User: My target is the Methanosarcinaceae protein annotated as "Pathogenicity locus", or possibly one domain of it: MSGSKKEETLKELMQMPGFGKKSAEQLWDLGIRSISELKERDPELMYLELIDLRGRHIDRCVLYGFREAVYYASHKNPEPDLLKWWNWSDKNMEKKKNEKK

The starting nanobody is: QVQLQESGGGLVQAGESLRLSCAASGGTFRPTLTGWFRQAPGKEREFVASINWRSGRIYAMDFVKGRFTISRDNSKNTLYLQMNSLKPEDTAVYYCAAVKRRKRIDQEFSAEYWGQGTQVTVSS

Here is the predicted structure of the unmutated complex.
């Protein structure tokens, strides 16, 4: 498998707001090969899998990014505020649920 | 395919203990990572604890440390959650989950499995 395939994948993943090279490589290491594949993933399990893969604690903001990415992949017209990874914190997840009728 | 089934839930009083089990069936079960989540009424599902199946490395949330213990038994393909000193705020449906990394030639992917849940109710 050539390195150009990986670079193409990273380029696609970096289209997601807030996703730089480091974040895209985390998704690559989790076996993600396209944005559309995120529709079928659970961001909580992705985060735990990354911790296990790295063998160390991973800052929780990475989980918030994974929540955003799965949302982005799952919605045709994503809401602009939900493309900001900090709005996917545990605190803000409870607020969003309470505000959704 | 592999199916996960939780058991051991029920109604208990505050301060009591429960032991949850999660058994795998329907195939060879050799996950990479397994864990427990819970969902209280009207709340998002939240992570409780996980264990690397091979190494036994544990990762757990602060709110349950000292009270809950995750473990597994490789010979029985079973994940456990020992819950001590239960509080009414521990009332939730508890789910087990597993991740299995698969490799075919040079392709890697993850398979995610969830149980159906078991109700734990802690009365004051």
């Amino acid at each position: 498998m050539s390195g150009s395939k990986k670079e193409e994948t990273l380029k696609e993943l970096m289209q997601m707001p807030g996703f730089g090279k480091k974040s895209a490589e985390q998704l690559w290491d989790l076996g993600i090969r396209s944005i559309s594949e995120l529709k079928e993933r659970d961001p909580e399990l992705m985060y735990l899998e990354l911790i296990d893969l790295r063998g160390r604690h991973i800052d929780r903001c990475v989980l918030y990014g994974f929540r955003e990415a799965v949302y982005y992949a799952s919605h045709k017209n994503p809401e602009p505020d939900l493309l900001k990874w900090w709005n996917w914190s545990d605190k803000n997840m409870e607020k969003k649920k309470n505000e959704k009728k | 395919q592999v199916q996960l089934q939780e058991s051991g839930g029920g109604l208990v009083q505050a301060g009591e203990s429960l032991r949850l089990s999660c058994a795998a069936s329907g195939g060879t079960f050799r996950p990479t990572l397994t864990g427990w989540f819970r969902q209280a009424p009207g709340k998002e599902r939240e992570f409780v604890a996980s264990i690397n199946w091979r190494s036994g490395r544990i990762y757990a949330m602060d709110f349950v440390k000292g009270r809950f213990t995750i473990s597994r038994d490789n010979s029985k393909n079973t994940l456990y959650l020992q819950m001590n000193s239960l509080k009414p705020e521990d009332t939730a449906v508890y789910y087990c989950a597993a991740v299995k990394r698969r490799k075919r030639i040079d392709q890697e992917f993850s398979a995610e499995y969830w149980g159906q849940g078991t109700q734990v109710t802690v009365s004051s």

How does it sit?

Model: It lies against a target helix bearing L45, L48, E49 and D52. With each chain numbered sequentially, binder L33, F37, F47 and V99 cover the two leucines. CDR3 residues R101 and E112 form salt bridges with target E49 and R41, respectively. All structures and effects here come from computation, not experiment. Each variant is compared with the reference, the best design so far.

User: What do R57L and S110T do together?

Model: They are predicted to impair binding severely. In CDR3, S110 hydrogen-bonds to target E49, whereas threonine rests against target R41. CDR2 residue 57 loses only a glancing contact, and binder R45 loses its salt bridge to target D42. The lost polar bonds may explain the drop.

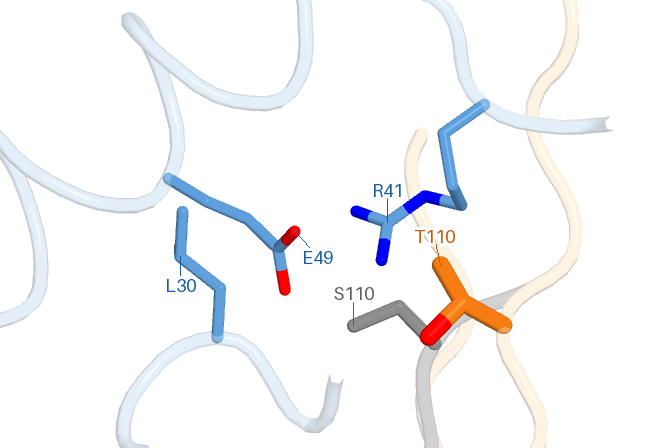
S110T near target L30, R41 and E49, with the old side chain gray, the new one orange and target residues blue. Only one of the repeated predictions is pictured each time, with dashes for its possible hydrogen bonds; the text goes by what most predictions agree on, which may be fewer bonds.

User: And L33W with S110Y?

Model: This variant is a far poorer predicted binder, with no reliable placement on the target. L33, in CDR1, normally lies against target L48 and D52. Either new ring could crowd the interface.

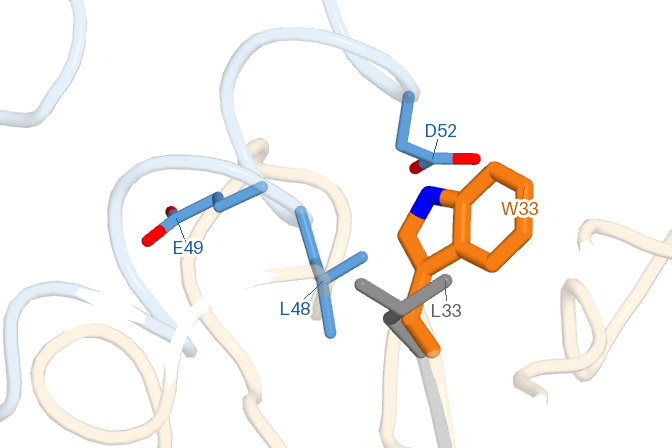
L33W, overlaid on the earlier pose, beside target L48, E49 and D52.

User: What about R101E with S110Y?

Model: The pair is expected to reduce affinity sharply, and again no convincing pose emerges. R101 normally bonds to the backbone of target D29 and L30 and pairs with E49. Glutamate could repel that acid, though the tyrosine may also contribute.

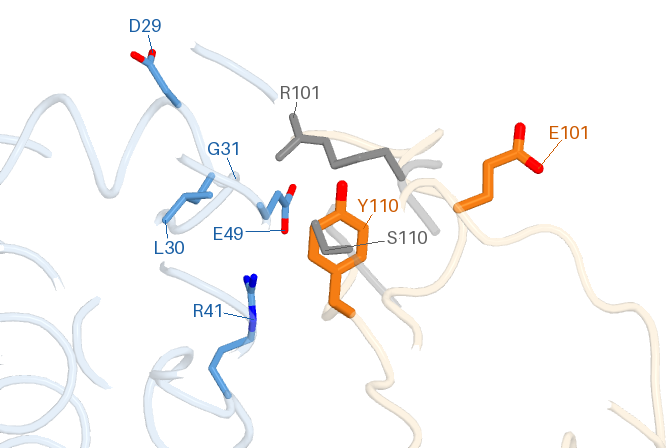
S110Y and R101E near target D29, L30, R41 and E49.

User: V99D alone?

Model: It underperforms badly in silico. V99, in CDR3, sits against target L45, and aspartate leaves the pose uncertain. Burying a charge beside a leucine, near target E49, is probably costly.

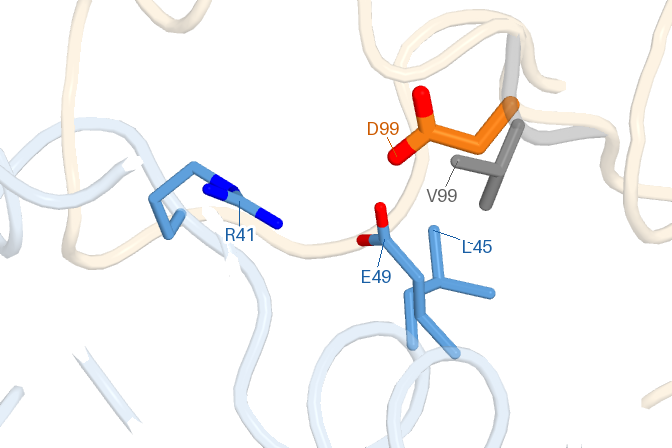
V99D, overlaid on the earlier pose, beside target R41, L45 and E49.

User: How does L33T fare?

Model: It is predicted to bind better and becomes the reference. Threonine still touches target L48 and D52, while binder F47 gains target I51 and binder Y59 trades target L48 for R56. The smaller side chain may let the surfaces settle together, despite the loss of the salt bridge to target D42.

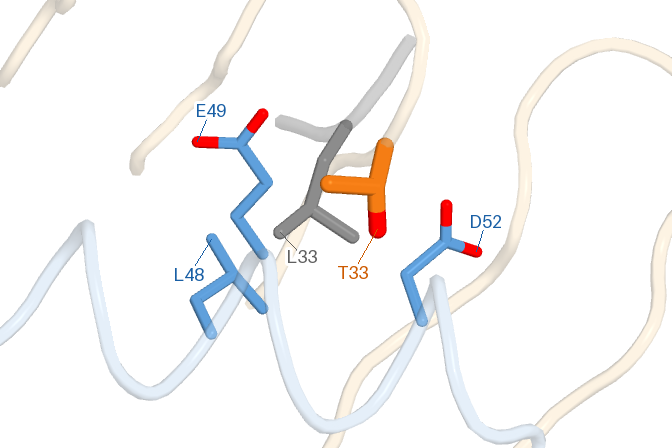
L33T beside target L48, E49 and D52.

User: Then T33V?

Model: Predicted binding is essentially unchanged, so T33 stays. Valine has a similar shape and touches the same target L48 and D52, suggesting that size matters more here than the hydroxyl.

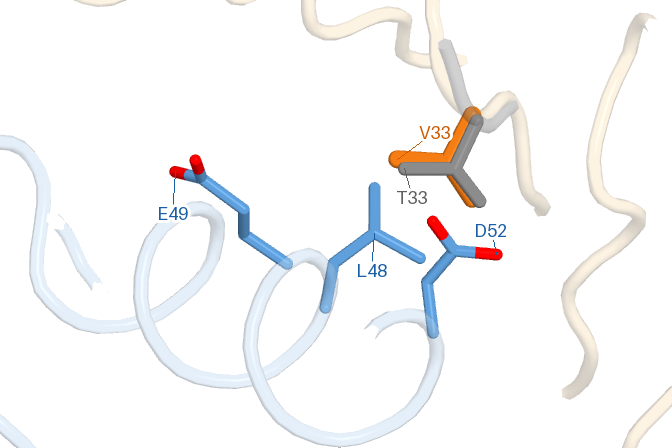
T33V beside target L48, E49 and D52.

User: What happens with Y59T and E112Y?

Model: The pair is expected to enhance affinity, and both carry forward. Y112 replaces the salt bridge with hydrogen bonds to target R41 and E49, and lies against D42, L45 and M46. In CDR2, T59 keeps target I51 and H57 but releases R56. Tyrosine plausibly suits this mixed polar and greasy patch, though neither mutation is tested alone.

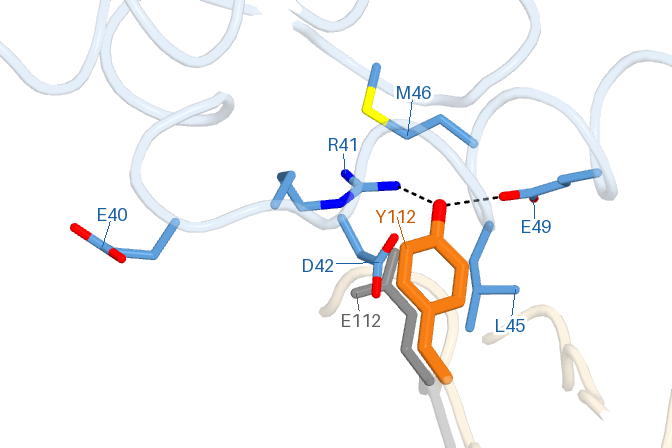
E112Y among target R41, D42, L45, M46 and E49.

User: R101Y with R104W?

Model: That variant is a poorer predicted binder. Y101 gains a hydrogen bond to target D52 but gives up the E49 salt bridge and the D29 backbone bond, probably an unfavorable exchange. Binder position 104 makes no lasting contact either way.

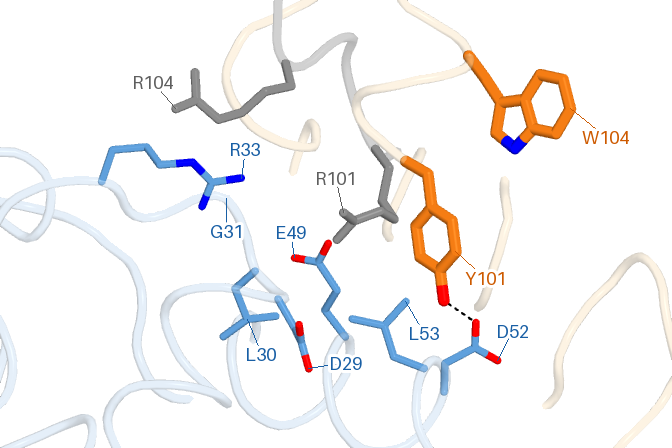
R101Y and R104W near target D29, E49, D52 and L53.

User: S50N and N52D, in CDR2?

Model: They perform about like the reference in silico and are not kept. Binder residue 52 loses its hydrogen bond to target D52 and sets a like charge beside it. Binder N50, replacing a barely engaged serine, now bonds to that aspartate and touches target L48, perhaps compensating.

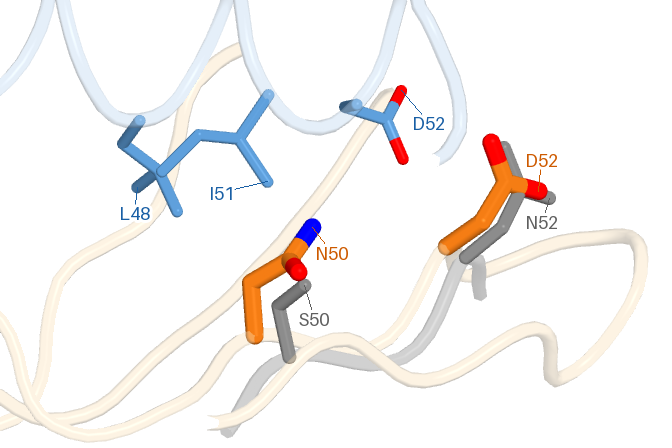
S50N and N52D near target L48, I51 and D52.

User: What does T33D do?

Model: It is predicted to bind far worse, with no dependable pose. In the current reference, T33 hydrogen-bonds to target D52, so aspartate would probably press one acid against another.

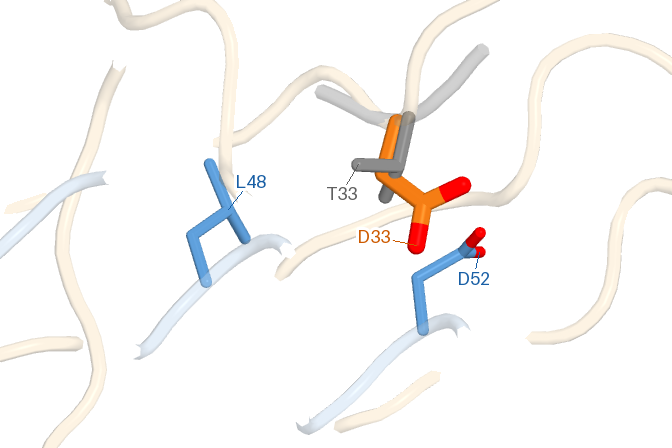
T33D, overlaid on the earlier pose, beside target L48 and D52.

User: And T33Y?

Model: A large loss of affinity is expected, and the pose is again unresolved. Tyrosine can donate a hydrogen bond, but its ring is probably too big for threonine's place beside target D52.

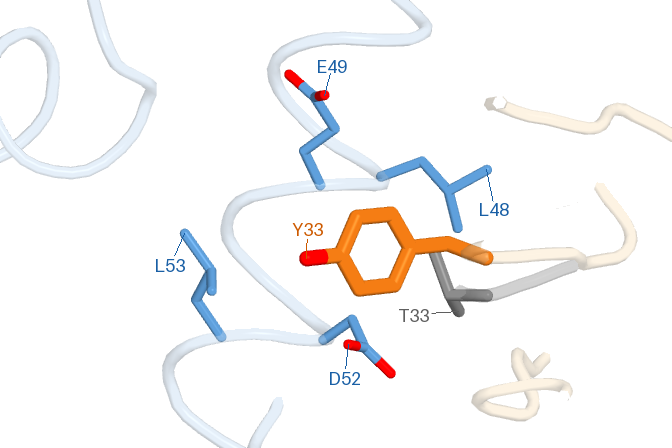
T33Y near target L48, E49, D52 and L53.

User: T33I together with R101P?

Model: This variant underperforms in silico. I33 touches target L48, E49 and D52 but cannot hydrogen-bond through its side chain. Proline drops all of R101's contacts, including the salt bridge to target E49. Since valine is tolerated at 33, proline seems the likelier cause.

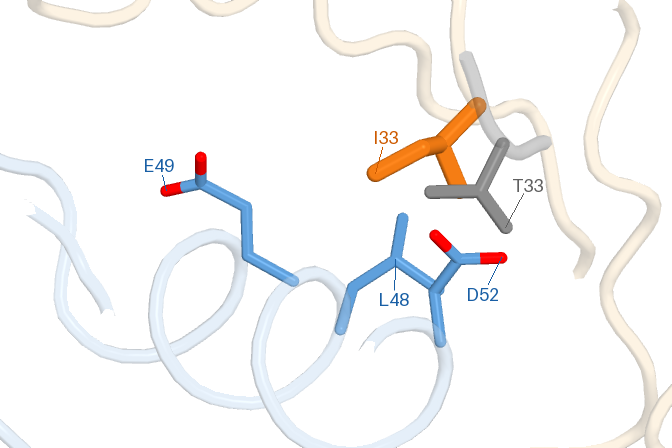
T33I beside target L48, E49 and D52.

User: T32Q with T59D?

Model: The prediction is for much worse binding. Binder residue 32 only grazes target D52 before and after. D59 keeps target I51 but loses H57, and binder F109 leaves target E37. A charge beside isoleucine may be unfavorable, but these small contact changes hardly explain so large a drop.

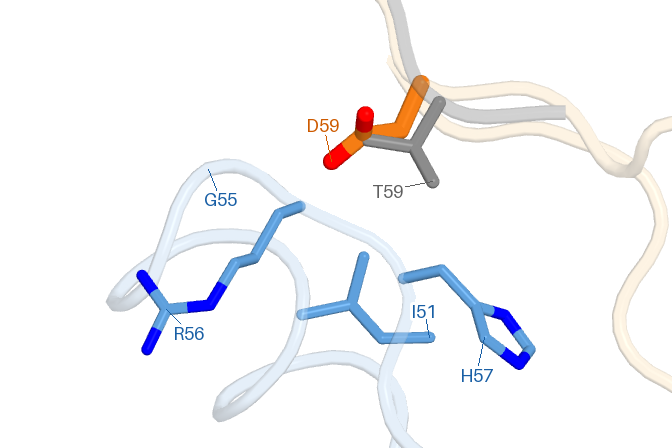
T59D near target I51, G55, R56 and H57.

User: How about T33N and F109K?

Model: They are expected to reduce affinity greatly. N33 hydrogen-bonds to the backbone of target L48 instead of to D52. In CDR3, F109 lies across target I32, E37 and R41, and lysine abandons these for a salt bridge with E40. An exposed ion pair may be a poor substitute for that packing.

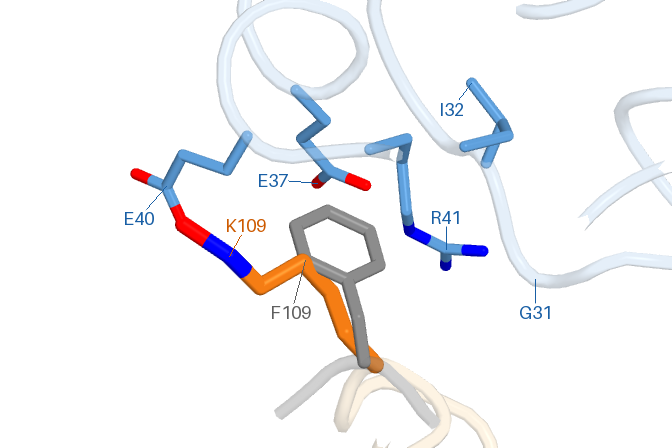
F109K near target I32, E37, E40 and R41.

User: And T33N with A97W?

Model: That is a much poorer predicted binder. N33 touches target D52 without the hydrogen bond. At the base of CDR3, W97 presses on target L48, which alanine only brushes. The pose shifts, with binder F37 leaving target E44 and L45 while binder E44 reaches target Y64, S89 and D90. Either mutation could be responsible.

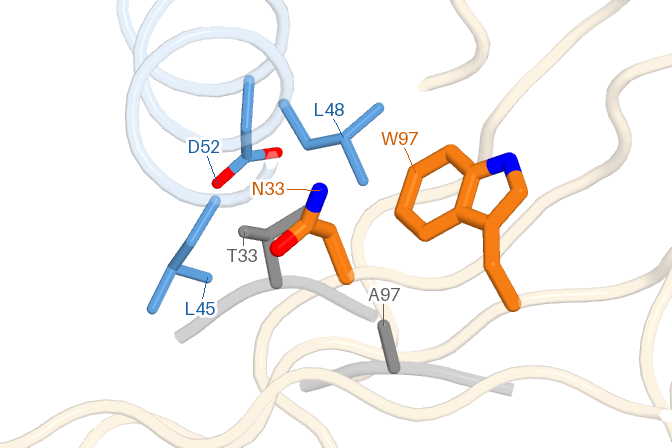
T33N and A97W near target L45, L48 and D52.

User: F109I with Y112R?

Model: They are predicted to impair binding heavily. I109 holds none of phenylalanine's contacts. R112 keeps only target L45, losing tyrosine's hydrogen bonds to R41 and E49. Removing both rings probably loosens CDR3's hold.

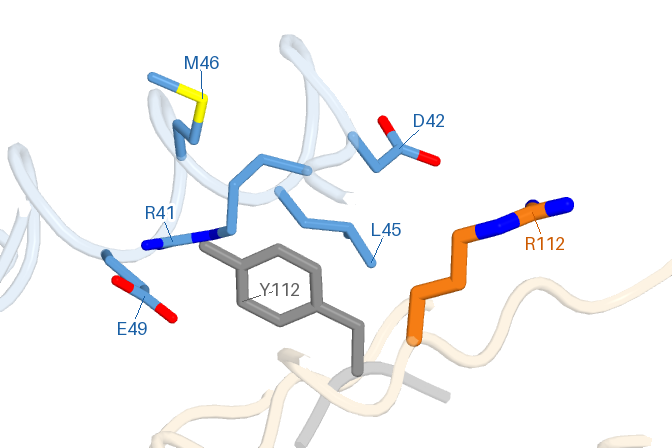
Y112R near target R41, D42, L45, M46 and E49.

User: R57L with V99W?

Model: This variant outperforms the reference in silico and replaces it. L57 gives up the salt bridge that R57 makes to target D52 in the reference. Where V99 simply touches target L48 and E49, W99 lies against L48 and D52, with hydrogen bonds to the L48 backbone and to D52. Tryptophan's broad ring and NH plausibly suit that spot, though its effect is not isolated. The pose shifts and binder E44 reaches target Y64, but that also happens in the A97W variant, so it cannot alone explain the gain.

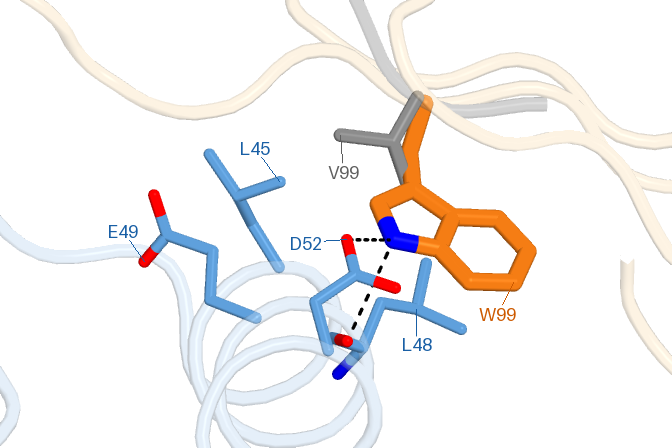
V99W beside target L45, L48, E49 and D52, with the old binder overlaid on the new pose.

User: And Y112S?

Model: It is predicted to bind far worse, and no trustworthy pose remains. In the shifted arrangement, Y112 hydrogen-bonds to target D42 and covers E44, L45 and L48. Serine keeps a hydroxyl but probably lacks the reach and surface to do either.

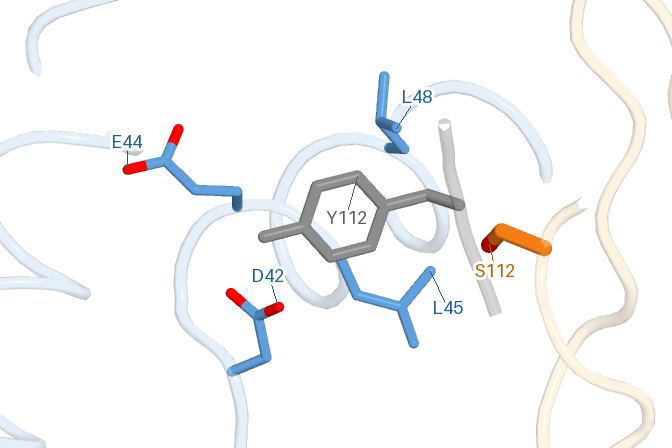
Y112S near target D42, E44, L45 and L48.

User: Which design is best overall?

Model: The one carrying L33T, R57L, Y59T, V99W and E112Y, a far better predicted binder than the start, with a confidently modelled interface: QVQLQESGGGLVQAGESLRLSCAASGGTFRPTTTGWFRQAPGKEREFVASINWRSGLITAMDFVKGRFTISRDNSKNTLYLQMNSLKPEDTAVYYCAAWKRRKRIDQEFSAYYWGQGTQVTVSS

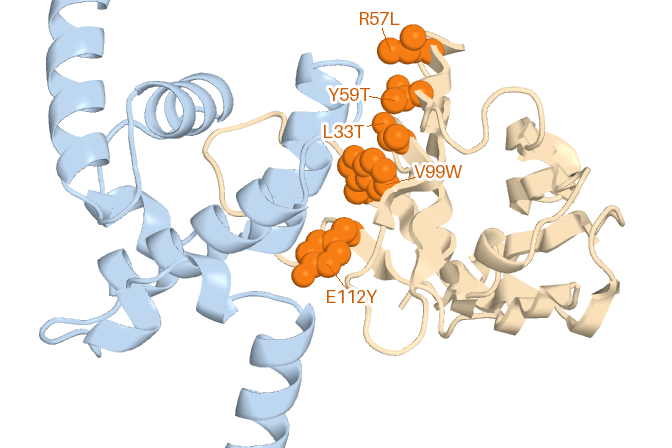
The final complex, with the target pale blue, the binder pale orange and side chains that differ from the start as orange spheres.

User: What does this target want from a binder?

Model: The predictions favor covering target L45 and L48 while hydrogen-bonding to the nearby acids, D42 and D52. Binder Y112 and W99 do both jobs, and position 33 suits a small, uncharged threonine or valine. The framework adds F37 against target L48, F47 against I51 and H57, and E44 bonded to Y64.

The predictions disfavor aspartate at binder positions 33 and 99, a large ring at 33, and serine at 112. Every variant replacing binder R101, F109 or S110 also fares worse, but always alongside another mutation, so keeping those three is a more tentative preference.